# A helical minibinder against the ferritin-like protein YciE

The binder covers a mostly helical surface of YciE, a ferritin-like metal-binding protein from Edaphobacter. Glycines and hydrophobic side chains run through this patch, with charged residues around them and a short loop to one side. The binder is 63 residues long and lays two helices across it.

The target: MSDPLVTYVNDHLGGARIAVELLEAMQDQHDDKNCRDLATVLLLAIQADDHTLRAIAEKIGTGPSAIKEVGGWIVEKAARLKLGHTGSTDFAMFESLELLAIGIHGKLCLWKALQVASRADSRLHGFDFDTLISRAQQQYDRVERNRLHLAQTVLMAR

The starting binder: SSSSGSLSSAEKRAELLRLFDEYFETYRRLVALVQEGADPEVKDRTADALVDTIQAILDTVRS

This is the structural model for those sequences.
């Protein structure tokens, strides 16, 4: 008898973790200041949204100590990840931005679904879904601008 | 296929889909183990597997 709302929110918390790891890898790109700057801006924004999603998870039934413990296990093990690299191609960056855009679109879908669910579920009251939707749209648009700028060369160059 | 060479874009995307599926399955298992108060050794192994999958995703994206 699992609560599908809890499952849906927890899956998106897991998705946010992958987005953070991808952005940290982009932040460590020594050859590309634009990539590092984009990753820095997006990481702050995504961490703020993740904070809000964790607050929602607490209100719908996932205890704050469980969320913190899961995060702790992941962070401790993540110390061994090999994130930083030099020499990543512009095409690899183009593909990374596509993956990130897909992830942010999933967050947009999340906020829209939770906004609808809040009409019948008081546990979702007190969250400004209009602002969360607008913010996710802005994050998506920023990623797409950068990705499509790269498309001018990576899809055309021989 | 039987071709020798680097991964095609389709093969890379198929591998990413498989790895993401594995990631979310392992993530859900870790959440469940924490909520159940499972032994630390089981949580430790599950978190290791999760991070191995994260590394594989990062490696595949770069390839």

All structures and outcomes here are computed by a model, and none is measured. Each variant is compared with the reference, the best design up to that point. Residues of YciE carry the word "target", and all others belong to the binder.

1. What does K12E+L30K+Q55K do to the starting design? In the first helix, K12 forms a salt bridge with target E95 and L30 rests on target I74. In the second, Q55 lies against target L81 and K82 and hydrogen bonds to the backbone of the latter. The variant is far less likely to bind, by the model, which cannot place it with confidence. Glutamate could repel target E95, and lysine brings charge to a hydrophobic contact at 30 and near target K82 at 55. Any of these could be responsible.

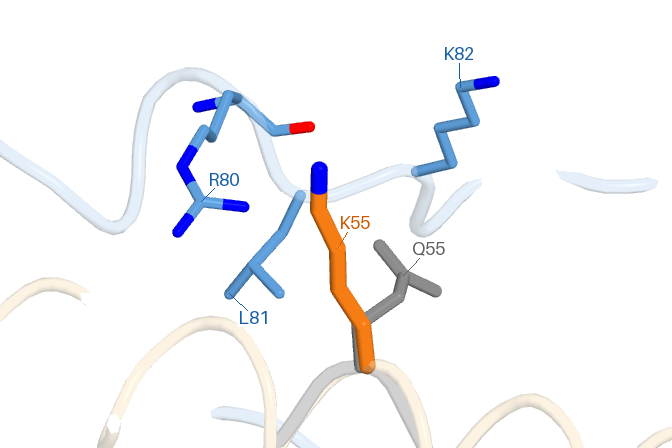
Q55K near target R80, L81 and K82, with the variant laid onto the earlier design's pose; in close-ups the old side chain is gray, the new one orange and target residues blue. In every panel, a dashed line is a polar contact in that particular model; the description keeps to bonds found in a majority of the models.

2. How does F24A+K43A+L50M fare? F24 covers target G14 and G15, K43 pairs with target E69 while leaning on target W73, and L50 touches target I74. Predicted binding is much weaker, and no reliable pose emerges. Glycines leave the target's helix backbone exposed, so a flat ring can probably cover it in a way that alanine cannot. The variant also gives up a salt bridge and alters a hydrophobic contact, so the loss has no single clear source.

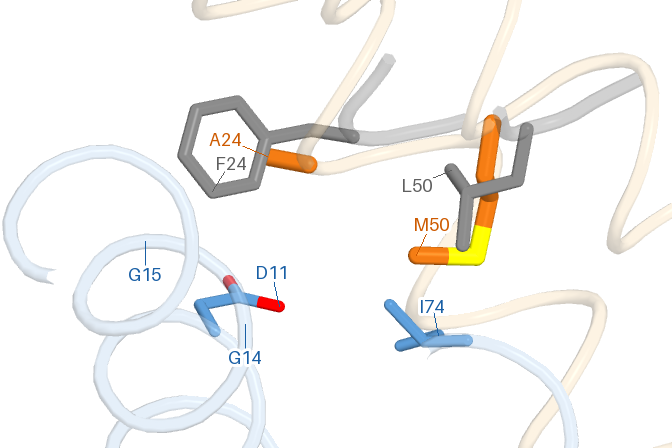
F24A and L50M with target D11, G14, G15 and I74.

3. What happens with R13L+D44N? R13 makes a salt bridge with target E98, and D44 makes one with target K77 while touching target W73. This variant is predicted to bind more weakly. L13 finds no lasting partner, N44 stays on target W73 and hydrogen bonds to target K77, and L30 loses target I74. The missing charge pairs may explain the decline, though the two substitutions cannot be judged separately.

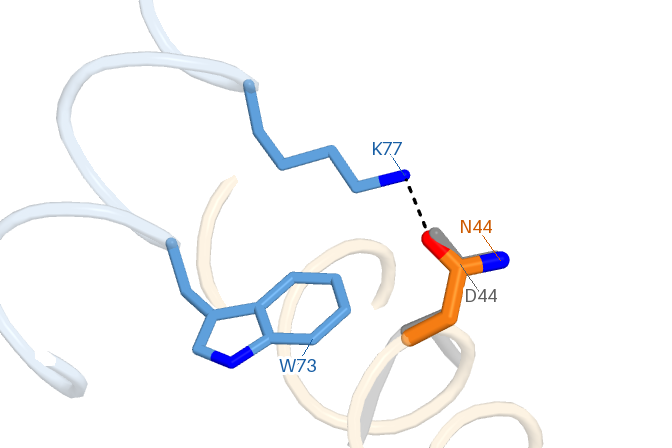
D44N beside target W73 and K77.

4. Does S8T matter? S8 sits in the loop before the first helix and has no regular contact with the target. The model finds binding about as likely as before, so the starting design remains the reference. T8 also stays clear of the target, which presumably leaves its extra methyl group with little to affect.

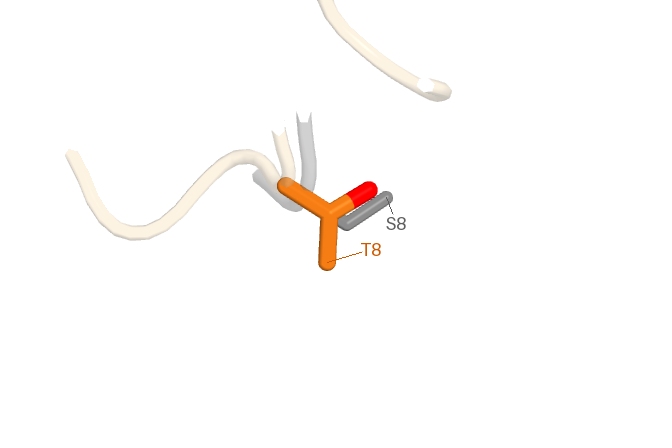
S8T, with no target residue close enough to be drawn.

5. What about Q35A, near the end of the first helix? Q35 only grazes target T62 and A66. Predicted binding is essentially unchanged, and the substitution is not kept. A35 has no persistent target contact, while L30 picks up target V70. The glutamine seems to contribute little at this edge.

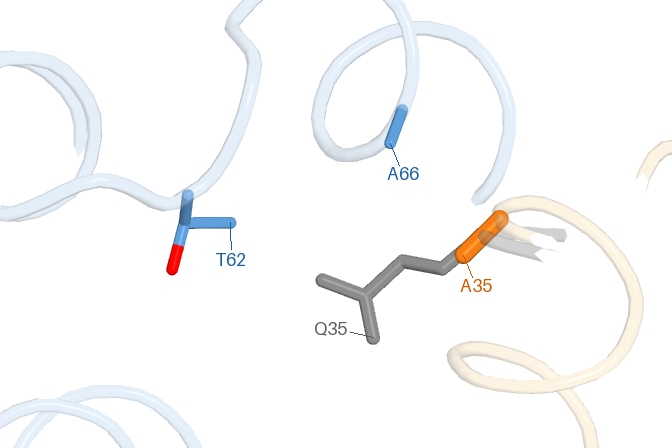
Q35A near target T62 and A66.

6. And if it comes as part of Q35A+P40D+L50I? Besides that edge position, this changes P40, which brushes target W73 from the start of the second helix, and L50, which sits on target I74. The variant is more likely to bind, by the model, and becomes the reference with all three substitutions. D40 rests against target W73 and I50 keeps target I74. L30 again reaches target V70, while A47 loses target K77. Since Q35A alone made no real difference, the gain probably involves D40, I50 or the combination, perhaps through a closer fit around target W73 and I74.

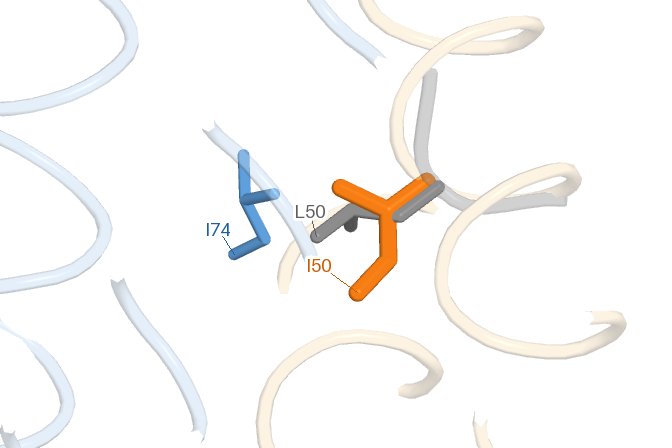
L50I against target I74.

7. What is the effect of R28Y? R28, in the first helix, forms a salt bridge with target D11. With tyrosine there, the binder is predicted to bind more weakly. Y28 lies against target D11 and hydrogen bonds to both its side chain and its backbone, while distant R62 loses a hydrogen bond to the backbone of target L83. This single substitution suggests that the aspartate is better matched by a positive charge than by a neutral ring, even one that makes good contact.

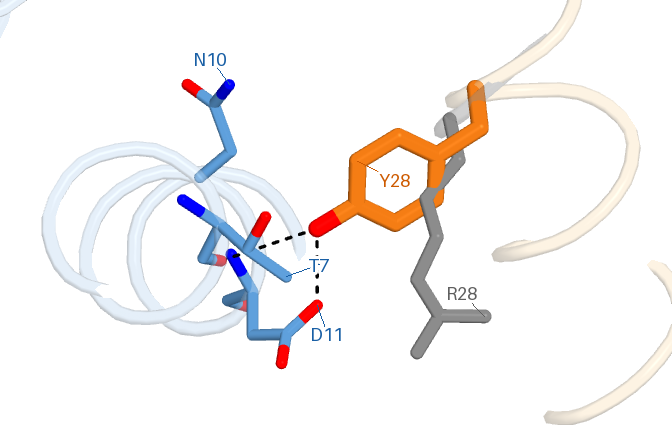
R28Y with target T7, N10 and D11.

8. How does the interface respond to A47W? A47 points from the second helix onto target W73. Binding becomes far less likely, by the model, and the position of the binder is uncertain. The likely reason is crowding: where a methyl group already reaches the target, a bulky indole would hold the helices apart.

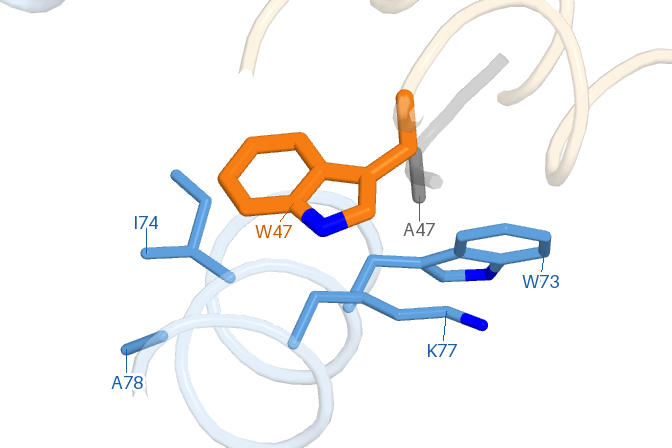
A47W among target W73, I74, K77 and A78.

9. What does D44S do, one turn away? D44 touches target W73 and is paired by charge with target K77. The variant is predicted to bind more tightly, and it takes over as the reference. S44 keeps the contact with target W73 and hydrogen bonds to target K77, and A47 regains its own contact with that lysine. A smaller polar side chain may let the helix settle closer. Asparagine made a similar hydrogen bond in variant 3, but it is larger and came with R13L.

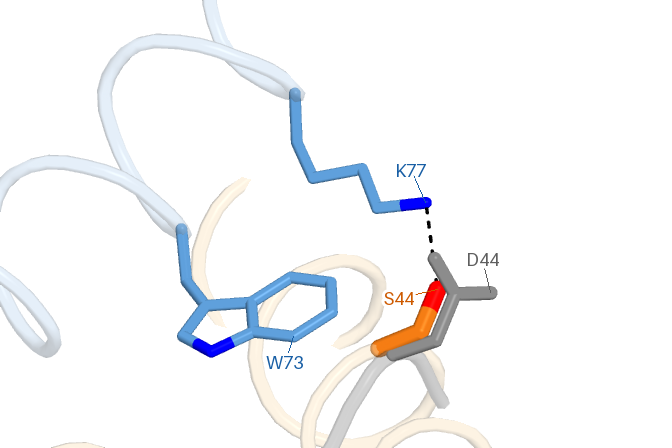
D44S next to target W73 and K77.

10. Does S8T+V42E shift the prediction? Neither S8 in the opening loop nor V42 in the second helix is in steady contact with the target. The variant is about as likely to bind as the reference, by the model, and is not carried forward. T8 and E42 remain off the interface, which probably explains why even an added charge has so little effect.

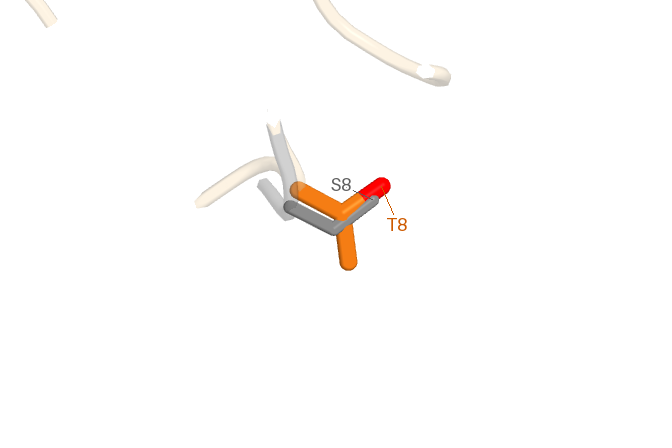
S8T, with no target residue near enough to show.

11. What comes of Y23W+V34K? Y23 lies on target G14 and I18 and hydrogen bonds to the glycine's backbone. Further along the first helix, V34 nestles against target A66, E69 and V70. Predicted binding falls sharply, with no dependable pose. Tryptophan lacks the hydroxyl of tyrosine and needs more room. Lysine might pair with target E69, but it puts a long, charged chain where a compact hydrophobic one sat. Either change could account for the result.

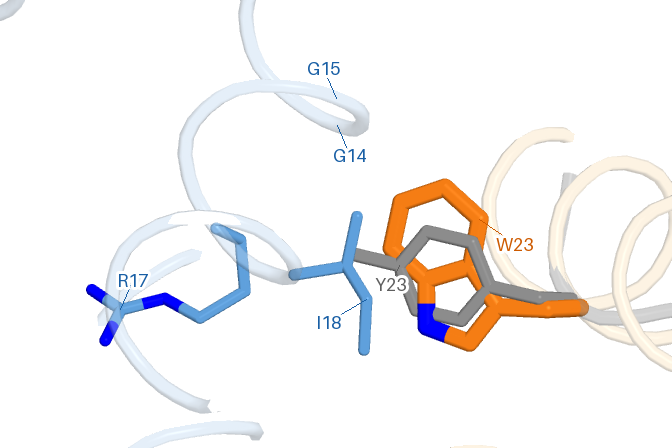
Y23W near target G14, G15, R17 and I18, with the variant laid onto the earlier design's pose.

12. What happens when side chains shrink, in L30A+A47G? L30 touches target V70 and I74, and A47 touches target W73 and K77. The model rates this variant much less likely to bind and settles on no clear arrangement. Both substitutions remove hydrophobic surface facing the same target helix, and glycine also tends to loosen a helix. Together with A47W, this hints that alanine is a good size for position 47, although L30A could explain the loss by itself.

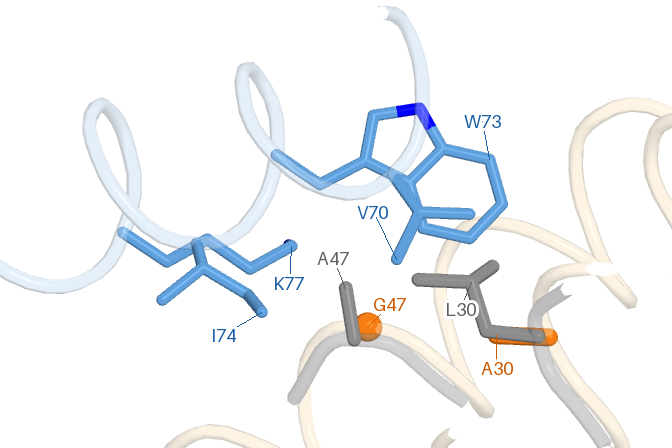
L30A and A47G with target V70, W73, I74 and K77.

13. Where does S44D+Q55A lead? S44 touches target W73 and hydrogen bonds to target K77, while Q55 lies against target L81 and K82 and bonds to the loop backbone there. The prediction is for weaker binding. D44 restores the salt bridge with target K77, but A55 hardly reaches target L81, and R62 loses its hydrogen bonds to the backbone of target K82 and L83. Undoing D44S is already expected to cost something, so the share due to Q55A is unclear. The lost bonds do suggest that glutamine helps hold this end against the loop.

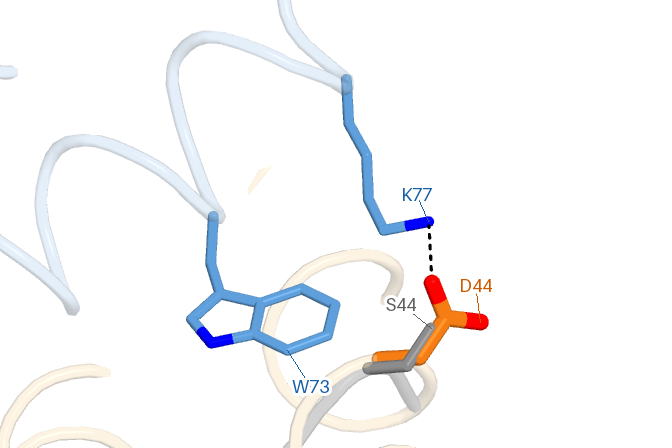
S44D beside target W73 and K77.

14. How does V34A+I54L+I57T compare? V34 contacts target A66, E69 and V70. In the second helix, I54 meets target I18, E21 and L81, and I57 lightly touches target I18. The variant is predicted to bind far more weakly. A34 keeps only target A66, L54 keeps only target I18, T57 just skims target L99, and L30 loses target I74. Thinner packing at both ends of the interface is the probable cause. Even leucine, with the same atoms as isoleucine, does not reproduce its contacts in this variant.

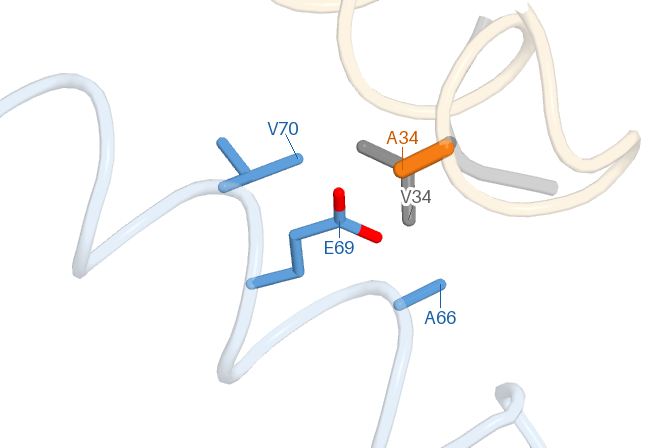
V34A facing target A66, E69 and V70.

15. What about L30P+I54Y? L30 sits on target V70 and I74, and I54 fits among target I18, E21 and L81. By the model, binding is far less likely, and no pose is trustworthy. Proline cannot donate a backbone hydrogen bond and may distort the first helix at a contact point, while tyrosine may be too large for the space at 54. The two effects cannot be separated.

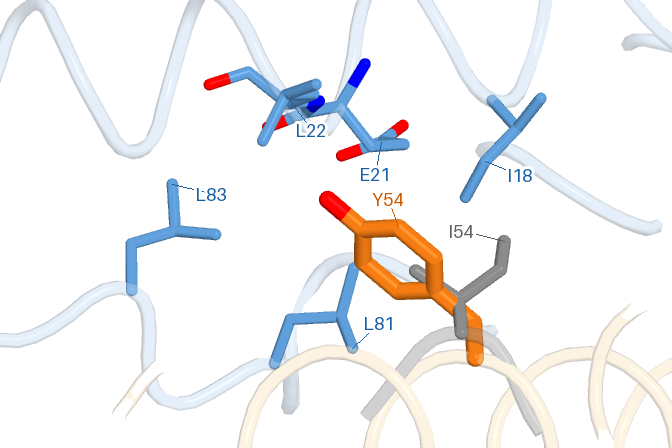
I54Y among target I18, E21, L22, L81 and L83, with the variant laid onto the earlier design's pose.

16. What does E25P+D39P do? E25 is in the first helix and D39 is in the loop between the helices, and neither makes a sustained contact with the target. This variant is predicted to bind more tightly and becomes the reference. The prolines stay off the target too, but V61 gains contact with target L99 and R62 with target H85. The local contacts do not explain the gain. A stiffer loop or a small bend in the helix might reposition the binder, though a proline within a helix is usually a risk to folding.

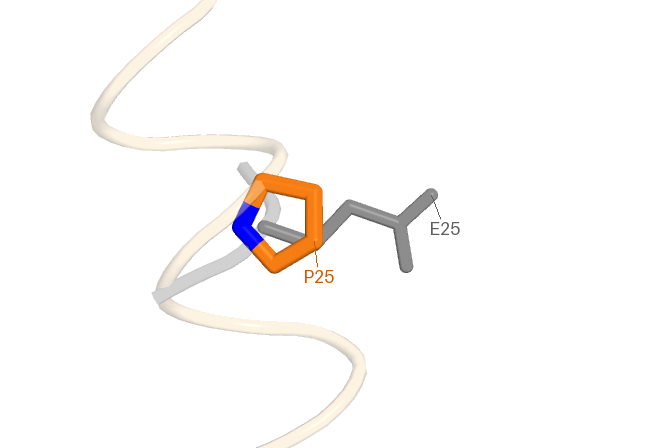
E25P, with no target residue within drawing range.

That variant is the best overall, carrying E25P+Q35A+D39P+P40D+D44S+L50I. It has a confidently modelled interface and is predicted to bind far more tightly than the starting design.

The final binder: SSSSGSLSSAEKRAELLRLFDEYFPTYRRLVALVAEGAPDEVKSRTADAIVDTIQAILDTVRS

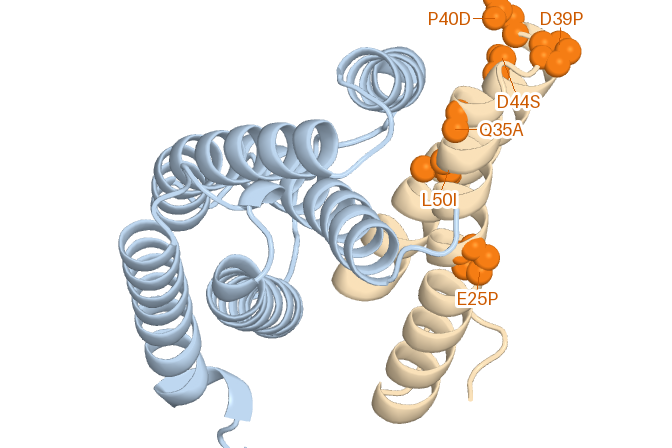
The whole final complex, with the target pale blue, the binder pale orange and the side chains that differ from the start as orange spheres.

So what does this target want from a binder? The predictions favor aromatic side chains, F20, Y23, F24 and Y27, over the stretch around target G14, G15 and I18. They favor medium-sized hydrophobic ones along target V70, I74 and L81, supplied by L30, V31, V34, I50, V51 and I54. Beside target W73 and K77 they favor small residues, with alanine at 47 and serine at 44. Single substitutions support those two choices and arginine at 28, while the other preferences rest on combined changes or on contacts alone.

Around this core, the favored design pairs K12 with target E95, R28 with target D11, K43 with target E69, D48 with target K77 and R80, and D52 with target R80. Q55 and R62 hydrogen bond to the backbone of the target's loop. D40 is retained despite lying near the like charge of target E69. The predictions argue against bulk at 47 and a neutral ring at 28 and, less directly, against shrinking, enlarging or charging the hydrophobic contacts. Positions 8, 35 and 42 appear tolerant of the changes tried.